The target is a DUF1987 domain-containing protein from a Bacteroidota bacterium.

Target sequence: MELLRIESTKFTPGILLDPHTHVLEFYGFSLPENAIEFYDPVIHWIANYKNKILSMSAFPNIHVIFKFSYFNSSSLRKIIEIFGHFSELYHKGVPITISWQYDSEDLSMAESGKEIGEIAKIPVTLVAYN

Starting antibody Fv, numbered sequentially along each chain: VH: QVQLQESGGGLVQPRGSLKLSCAASGFTDDVYSMNWVRQAPGKGLEWVARIIGFGDITATYYADSVRDRFTISRDDSQSMLYLQMNNLKTEDTGIYYCVRTVLGTRLEYWGQGTTLTVSS VL: DIQLTQSPSSLAVSAGEKVTMNCKSSQNLSPSPGGGLYLAWYRQKPGQSPKLLIYWASKRYSGVPDRFTGSGSGTDFTLTISSVQAEDLAVYYCKQEDKPITFGGGTKLEIK

A model of the two together, with the target as the first chain:
Amino acid sequence: MELLRIESTKFTPGILLDPHTHVLEFYGFSLPENAIEFYDPVIHWIANYKNKILSMSAFPNIHVIFKFSYFNSSSLRKIIEIFGHFSELYHKGVPITISWQYDSEDLSMAESGKEIGEIAKIPVTLVAYN
Amino acid sequence: QVQLQESGGGLVQPRGSLKLSCAASGFTDDVYSMNWVRQAPGKGLEWVARIIGFGDITATYYADSVRDRFTISRDDSQSMLYLQMNNLKTEDTGIYYCVRTVLGTRLEYWGQGTTLTVSS
Amino acid sequence: DIQLTQSPSSLAVSAGEKVTMNCKSSQNLSPSPGGGLYLAWYRQKPGQSPKLLIYWASKRYSGVPDRFTGSGSGTDFTLTISSVQAEDLAVYYCKQEDKPITFGGGTKLEIK
């Protein structure tokens, strides 16, 4: 399966999903005019990636990195769907880690990462920067 | 003008069952958590259970002291939170508070509490 | 589970005095170093429900007077009341949410 790359804009996040290094990155601002249209191709890719990982005889280490500066409620719904796929990997024994990076001055973003992990039942590592 | 009102407390014999309710009004948030926190007579606060979610996607968490005996649930269409309590013990006696957080780790909104007494 | 130990268990002061009370966790709170993002303080007046005073270890909740100050990180946290008033008669609880929610045992403040 091929690498998925979406460049960030002022209103949409950057996304880099590398199925060969198993590093999955989400960053920037998430205010898409249509969250379904923006995220559903990404979620489809992740669902396929998940199924490929689960079919392997030995699981790779997967590293997921979130570094949002902001996201709206329609994006939150899609982010939780993405976490659902990562949670399935986690509970099936895949060594997956989720790093939620936040500006040290943006404690609300840190709380969001904790809550999303609680909703999805997967551990989230909070990492402050600046 | 947000409000939380607990109900359903009372006197129950050990090993009995009781269901607590909490009516919520004035809240508009899509993502929130609800908690039950209890306080035995003359004692401190003890967290009991939490339900957190977004629409139909929810997760529940329980204190070890109540796991497998208590079930937290919510009905978003009626703005209700429930705590089903089975196999009650005398140490479950206390005031039970319904507590809501709105995206975060703050127990911001507390009801007035409802009293459970477990006594033979 | 993370244990929170509050000290002193009780104290009595005169109005206008400064009060300091402590909360110590059995392990460093997240994120580390500098932790305490999920450390909060609550006040419970006699016969009332608890009320949030301080969250994120040091941030005053809306409507909380300036005389209440939270500080600390890691394992050691402090609530200070710079000039105690009669209405401050209460039990004060710290709470953490880094692991399953736990409360400290409380500090009872009485006014002489």

Every structure and binding outcome here is a prediction, with no measured affinity behind it.

## Heavy-chain Gly53 to Leu

Heavy-chain Gly53, in CDR-H2, only grazes target Ile119. What happens if it becomes Leu?

Computed binding goes down sharply, and the starting design remains the parent. The mutant has no reliable modelled pose, so we can only infer that the loop lacks room for a side chain or needs glycine's backbone freedom.

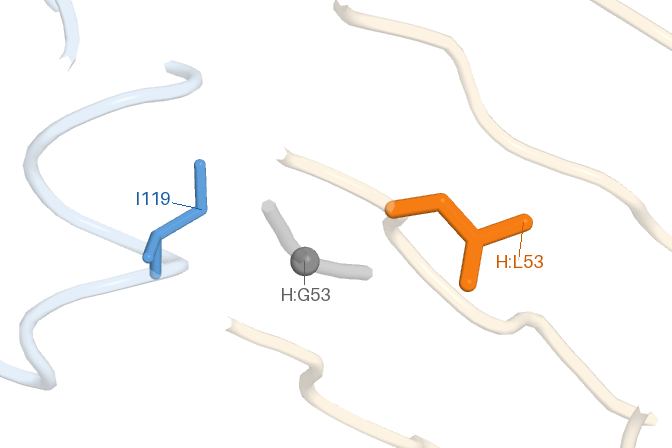
Heavy-chain Gly53 to Leu beside target Ile119, with the old residue gray, the new one orange and the target blue. Each close-up shows one of several predicted models, with close polar atoms joined by dashes; a bond that most other predictions lack is treated as absent in the text.

## Heavy-chain Gly104 and Arg106

In CDR-H3, the Gly104 backbone hydrogen-bonds to target Glu115, and Arg106 forms a salt bridge with target Glu111. What do heavy-chain Gly104 to Ile and Arg106 to Lys do together?

The predicted effect is positive, and this mutant becomes the parent. Ile104 rests against target Phe71, Ser73 and Leu76, while Lys106 contacts target Ser108 and pairs with both Glu111 and Glu115. Heavy-chain Thr105 loses its contacts. Hydrophobic burial and wider charge pairing could both contribute, so neither edit gets sole credit.

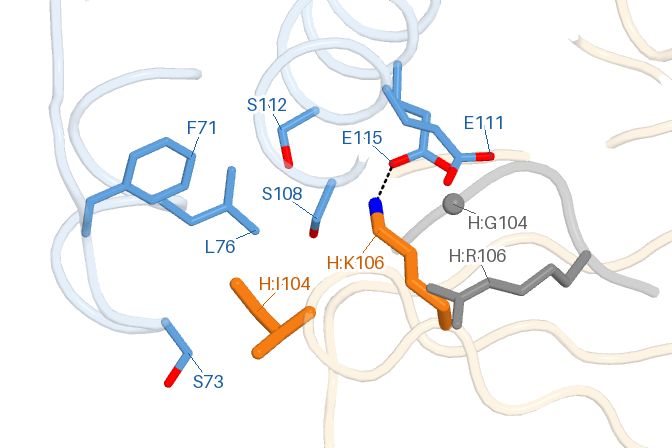
Heavy-chain Gly104 to Ile and Arg106 to Lys, overlaid near target Phe71, Ser73, Leu76, Glu111 and Glu115.

## Heavy-chain Phe54

This CDR-H2 ring lies against target Arg77 and Ile80. How does Phe54 to Pro fare?

Computed binding falls a long way, and we keep the parent. Pro54 reaches target Arg77 but not Ile80, which heavy-chain Val31 now touches. Proline probably covers this helix less well than a broad aromatic ring, and it may also distort the loop.

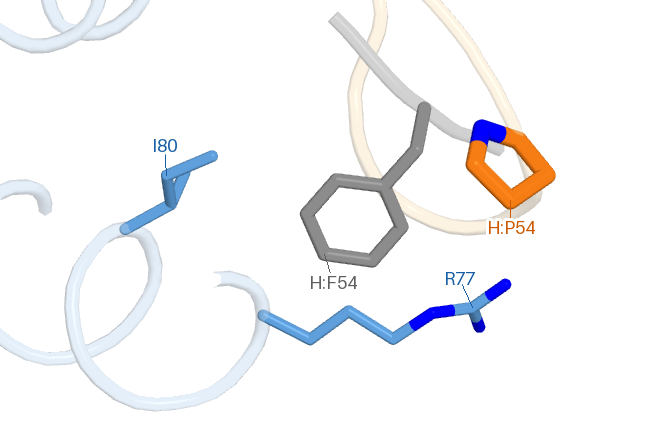
Heavy-chain Phe54 to Pro with target Arg77 and Ile80.

## Heavy-chain Val31, light-chain Trp56 and Asp98

Heavy-chain Val31 (CDR-H1) touches target Leu76. Light-chain Trp56 (CDR-L2) covers target Leu107 and Ser108 and hydrogen-bonds to Glu111, while light-chain Asp98 (CDR-L3) has no lasting contact. What follows from Val31 to Leu, Trp56 to Met and Asp98 to Tyr?

The predicted effect is strongly negative, so the edits are dropped. No dependable pose emerges. Methionine lacks tryptophan's flat ring and hydrogen-bond donor, a plausible cost, but any of the edits could be responsible.

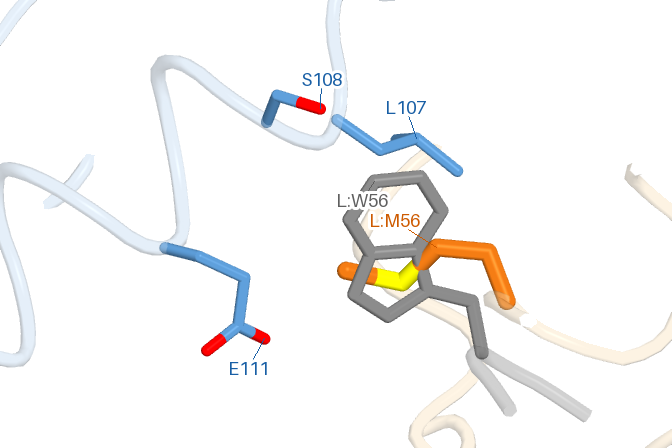
Light-chain Trp56 to Met with target Leu107, Ser108 and Glu111.

## Heavy-chain Gly53 to Asn

Return to the glycine that brushes target Ile119. What does a polar edit, heavy-chain Gly53 to Asn, bring?

A steep drop in computed binding leaves the parent in place. This mutant cannot be positioned with confidence either. Since polar and hydrophobic replacements fare alike, space or backbone shape probably matters more than polarity.

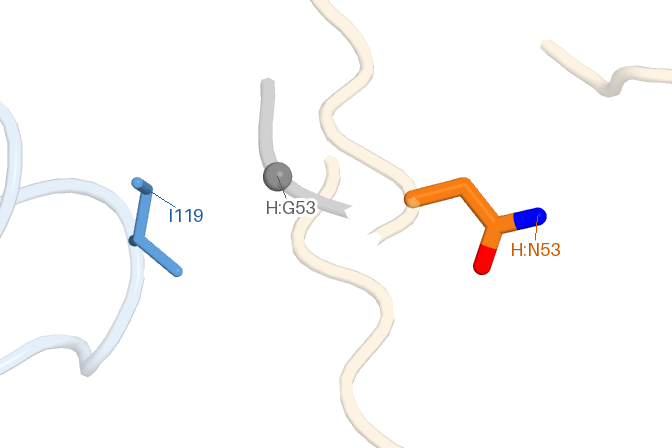
Heavy-chain Gly53 to Asn beside target Ile119.

## Heavy-chain Ile104 and light-chain Pro33

Ile104 sits on target Phe71, Ser73 and Leu76, and Pro33 in CDR-L1 touches target Leu126. Which way do heavy-chain Ile104 to Glu and light-chain Pro33 to Leu move computed binding?

It goes far down, and the parent stays. Glu104 leaves the patch and hydrogen-bonds to target Ser108, Leu33 makes no steady contact, and neighbouring interactions shift. A carboxylate likely suits this partly hydrophobic site poorly, especially near the target's glutamates, though its effect is not isolated.

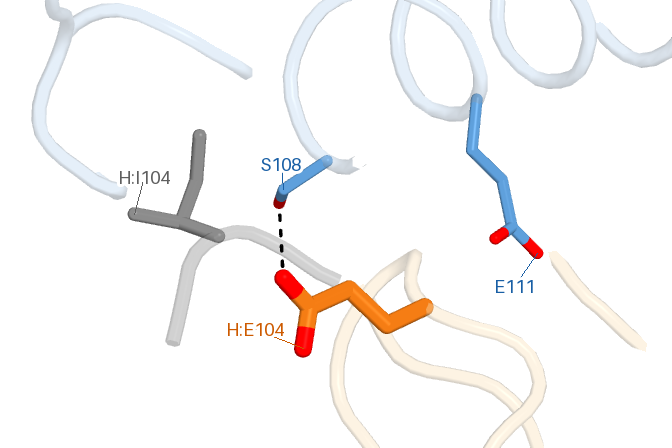
Heavy-chain Ile104 to Glu, overlaid near target Ser108 and Glu111.

## Heavy-chain Asp30 and Lys106, light-chain Pro31

Heavy-chain Asp30 (CDR-H1) forms a salt bridge with target Arg77, as heavy-chain Lys106 does with target Glu111 and Glu115. Light-chain Pro31 (CDR-L1) has no regular partner. What should we expect of Asp30 to Asn, Lys106 to Arg and Pro31 to Glu?

The predicted effect is large and negative, and nothing is carried forward. Without a trustworthy pose, the cause is open. Neutralising Asp30, or adding an acid near an acidic surface, may hurt. Arg106 is a less obvious suspect because the starting design accommodates it.

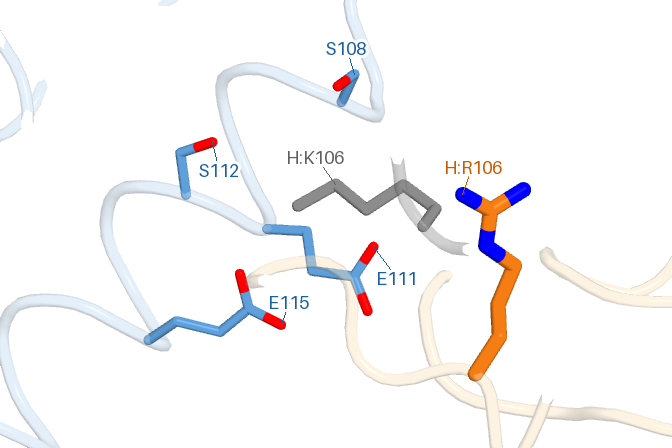
Heavy-chain Lys106 to Arg, laid onto the parent's pose near target Ser108, Glu111, Ser112 and Glu115.

## Heavy-chain Ile104 and light-chain Gly34

Ile104 covers the patch around target Phe71, and the backbone of Gly34 in CDR-L1 hydrogen-bonds to target Tyr102. What if we combine heavy-chain Ile104 to Gly with light-chain Gly34 to Asp?

Computed binding goes down heavily, so the parent is retained. Gly104 only skims target Glu111 and Glu115, Asp34 finds no stable partner, and heavy-chain Lys106 loses its bridge to target Glu115. This fits a need for hydrophobic bulk at position 104, although the added acid may share the blame.

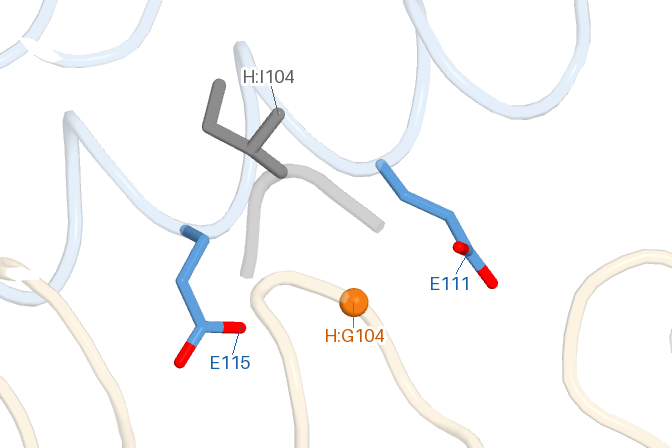
Heavy-chain Ile104 to Gly, overlaid near target Glu111 and Glu115.

## Heavy-chain Gly53 and Lys106

Gly53 lies just within reach of target Ile119, and Lys106 pairs with target Glu111 and Glu115. How do heavy-chain Gly53 to Ile and Lys106 to Tyr turn out?

The mutant is set aside with a strongly negative predicted effect. Its pose is unresolved. Tyrosine cannot make lysine's salt bridges, but the earlier Gly53 mutants suggest that losing glycine could be enough by itself.

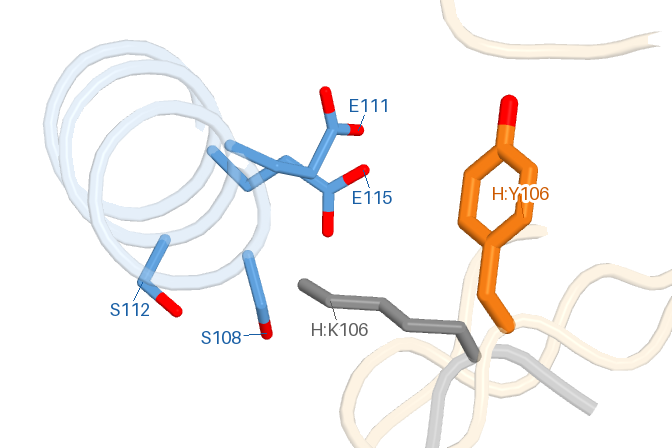
Heavy-chain Lys106 to Tyr with target Ser108, Glu111, Ser112 and Glu115.

## Heavy-chain Phe54 and Lys106, light-chain Gly34

Heavy-chain Phe54 covers target Arg77 and Ile80, heavy-chain Lys106 bridges target Glu111 and Glu115, and light-chain Gly34 bonds to target Tyr102. Where do Phe54 to Trp, Lys106 to Arg and Gly34 to Val lead?

Computed binding goes well below that of the parent, which we keep. No convincing pose is available to explain why. The heavy-chain edits preserve chemical class, but every replacement is larger, so crowding is one possibility.

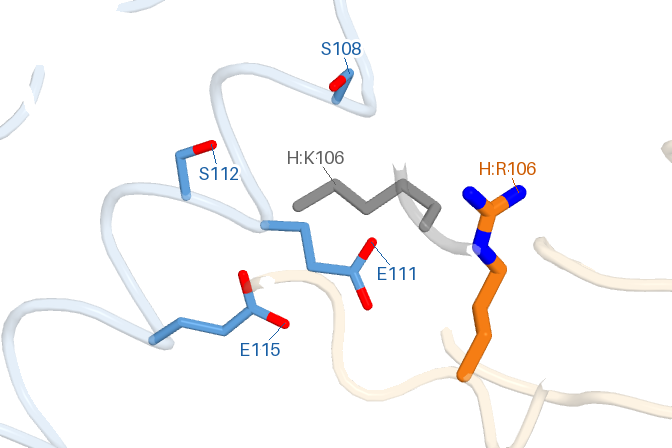
Heavy-chain Lys106 to Arg, superimposed on the parent's pose beside target Ser108, Glu111, Ser112 and Glu115.

## Light-chain Pro33 and Gly34

These CDR-L1 neighbours contact target Leu126 and Tyr102, respectively. What comes of Pro33 to Ile with Gly34 to Ile?

Computed binding is essentially unchanged, and the parent stands. Ile33 has no persistent contact, while Ile34 trades the backbone hydrogen bond for packing against target Lys114 and Leu126. The gains may offset the losses, or this stretch may contribute little.

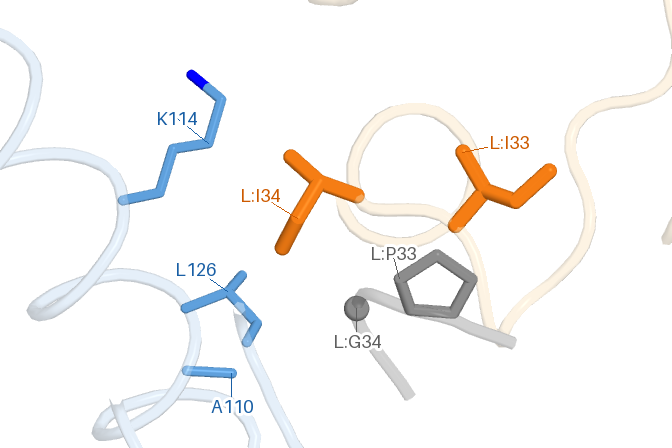
Light-chain Pro33 to Ile and Gly34 to Ile, overlaid near target Ala110, Lys114 and Leu126.

## Heavy-chain Arg50

In CDR-H2, Arg50 forms a salt bridge with target Glu118. What is the effect of Arg50 to Asn?

Computed binding goes up, making this mutant the parent. Asn50 itself holds no steady contact, but light-chain Lys99 now pairs with target Glu118, and light-chain Asp98 with target Lys114. Removing the long arginine may let CDR-L3 settle against the helix. A salt bridge can be dispensable when another residue takes over its partner.

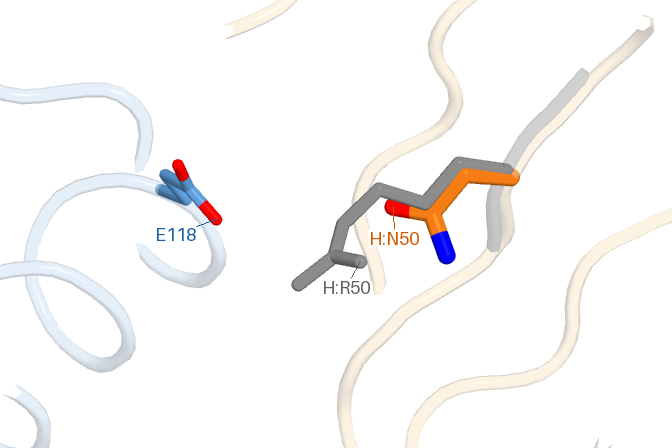
Heavy-chain Arg50 to Asn beside target Glu118.

## Heavy-chain Thr101, light-chain Glu97 and Asp98

Heavy-chain Thr101 (CDR-H3) makes no consistent contact. In CDR-L3, Glu97 has a backbone hydrogen bond to target Lys114, and Asp98 a salt bridge to it. What do Thr101 to Arg, Glu97 to Arg and Asp98 to Ser add up to?

Their predicted effect is positive, and all three pass into the parent. Both arginines form salt bridges with target Glu111 and Glu115. Ser98 gives up its bridge, and Arg97 keeps the backbone bond but sits near the like charge of target Lys114. Heavy-chain Lys106 swaps its target Glu111 bridge for a hydrogen bond to Ser112, and heavy-chain Ile104 loses target Leu76. Better charge matching probably outweighs these costs, though the edits cannot be credited separately.

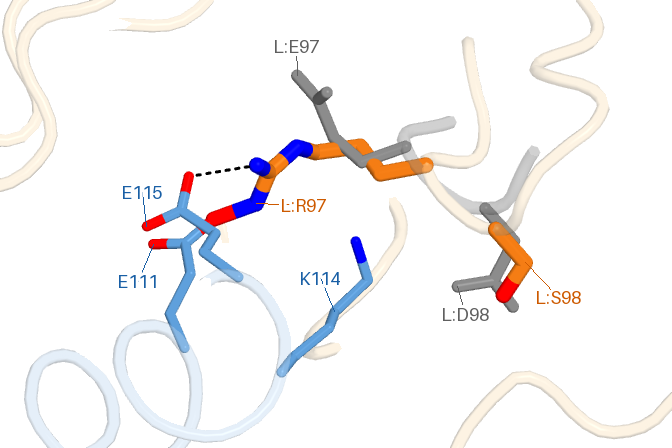
Light-chain Glu97 to Arg and Asp98 to Ser with target Glu111, Lys114 and Glu115.

## Heavy-chain Ile104

Ile104 now lies against target Phe71, Asn72 and Ser73. How does Ile104 to Leu compare?

The predicted effect is about neutral, so the parent keeps isoleucine. Leu104 retains target Phe71 and Ser73 but not Asn72, suggesting that hydrophobic bulk matters more here than exact branching.

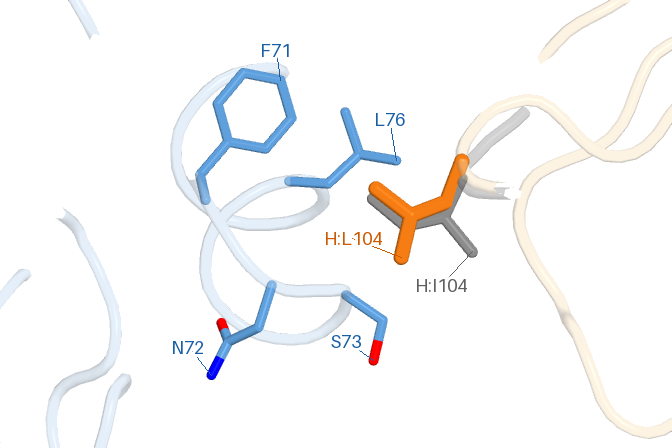
Heavy-chain Ile104 to Leu with target Phe71, Asn72, Ser73 and Leu76.

## What the predictions favor

The best design carries heavy-chain Arg50 to Asn, Thr101 to Arg, Gly104 to Ile and Arg106 to Lys, with light-chain Glu97 to Arg and Asp98 to Ser. Its computed binding is far above the start's, and its interface is modelled with confidence.

Its sequence: VH: QVQLQESGGGLVQPRGSLKLSCAASGFTDDVYSMNWVRQAPGKGLEWVANIIGFGDITATYYADSVRDRFTISRDDSQSMLYLQMNNLKTEDTGIYYCVRRVLITKLEYWGQGTTLTVSS VL: DIQLTQSPSSLAVSAGEKVTMNCKSSQNLSPSPGGGLYLAWYRQKPGQSPKLLIYWASKRYSGVPDRFTGSGSGTDFTLTISSVQAEDLAVYYCKQRSKPITFGGGTKLEIK

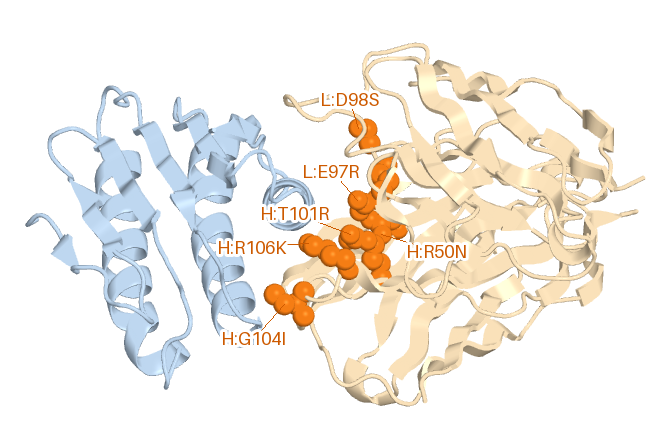
The whole final complex, with the target pale blue, the binder pale orange and side chains that differ from the start as orange spheres.

The predictions favor positive side chains along the target's acidic helix: heavy-chain Arg101 and Lys106 and light-chain Arg97 around target Glu111 and Glu115, and light-chain Lys99 at target Glu118. Placement matters, since Asn is preferred to Arg at heavy-chain position 50.

They also favor Ile or Leu at heavy-chain position 104 against target Phe71, and heavy-chain Phe54 across target Arg77 and Ile80. Heavy-chain Asp30 supplies an acid for target Arg77, and light-chain Trp56 a ring for target Leu107, though neither is tested alone. Light-chain positions 33 and 34 tolerate a pair of isoleucines.

The clearest things to avoid are replacing heavy-chain Gly53 and putting proline at heavy-chain position 54. Combined edits also argue, less directly, against glycine or an acid at heavy-chain position 104.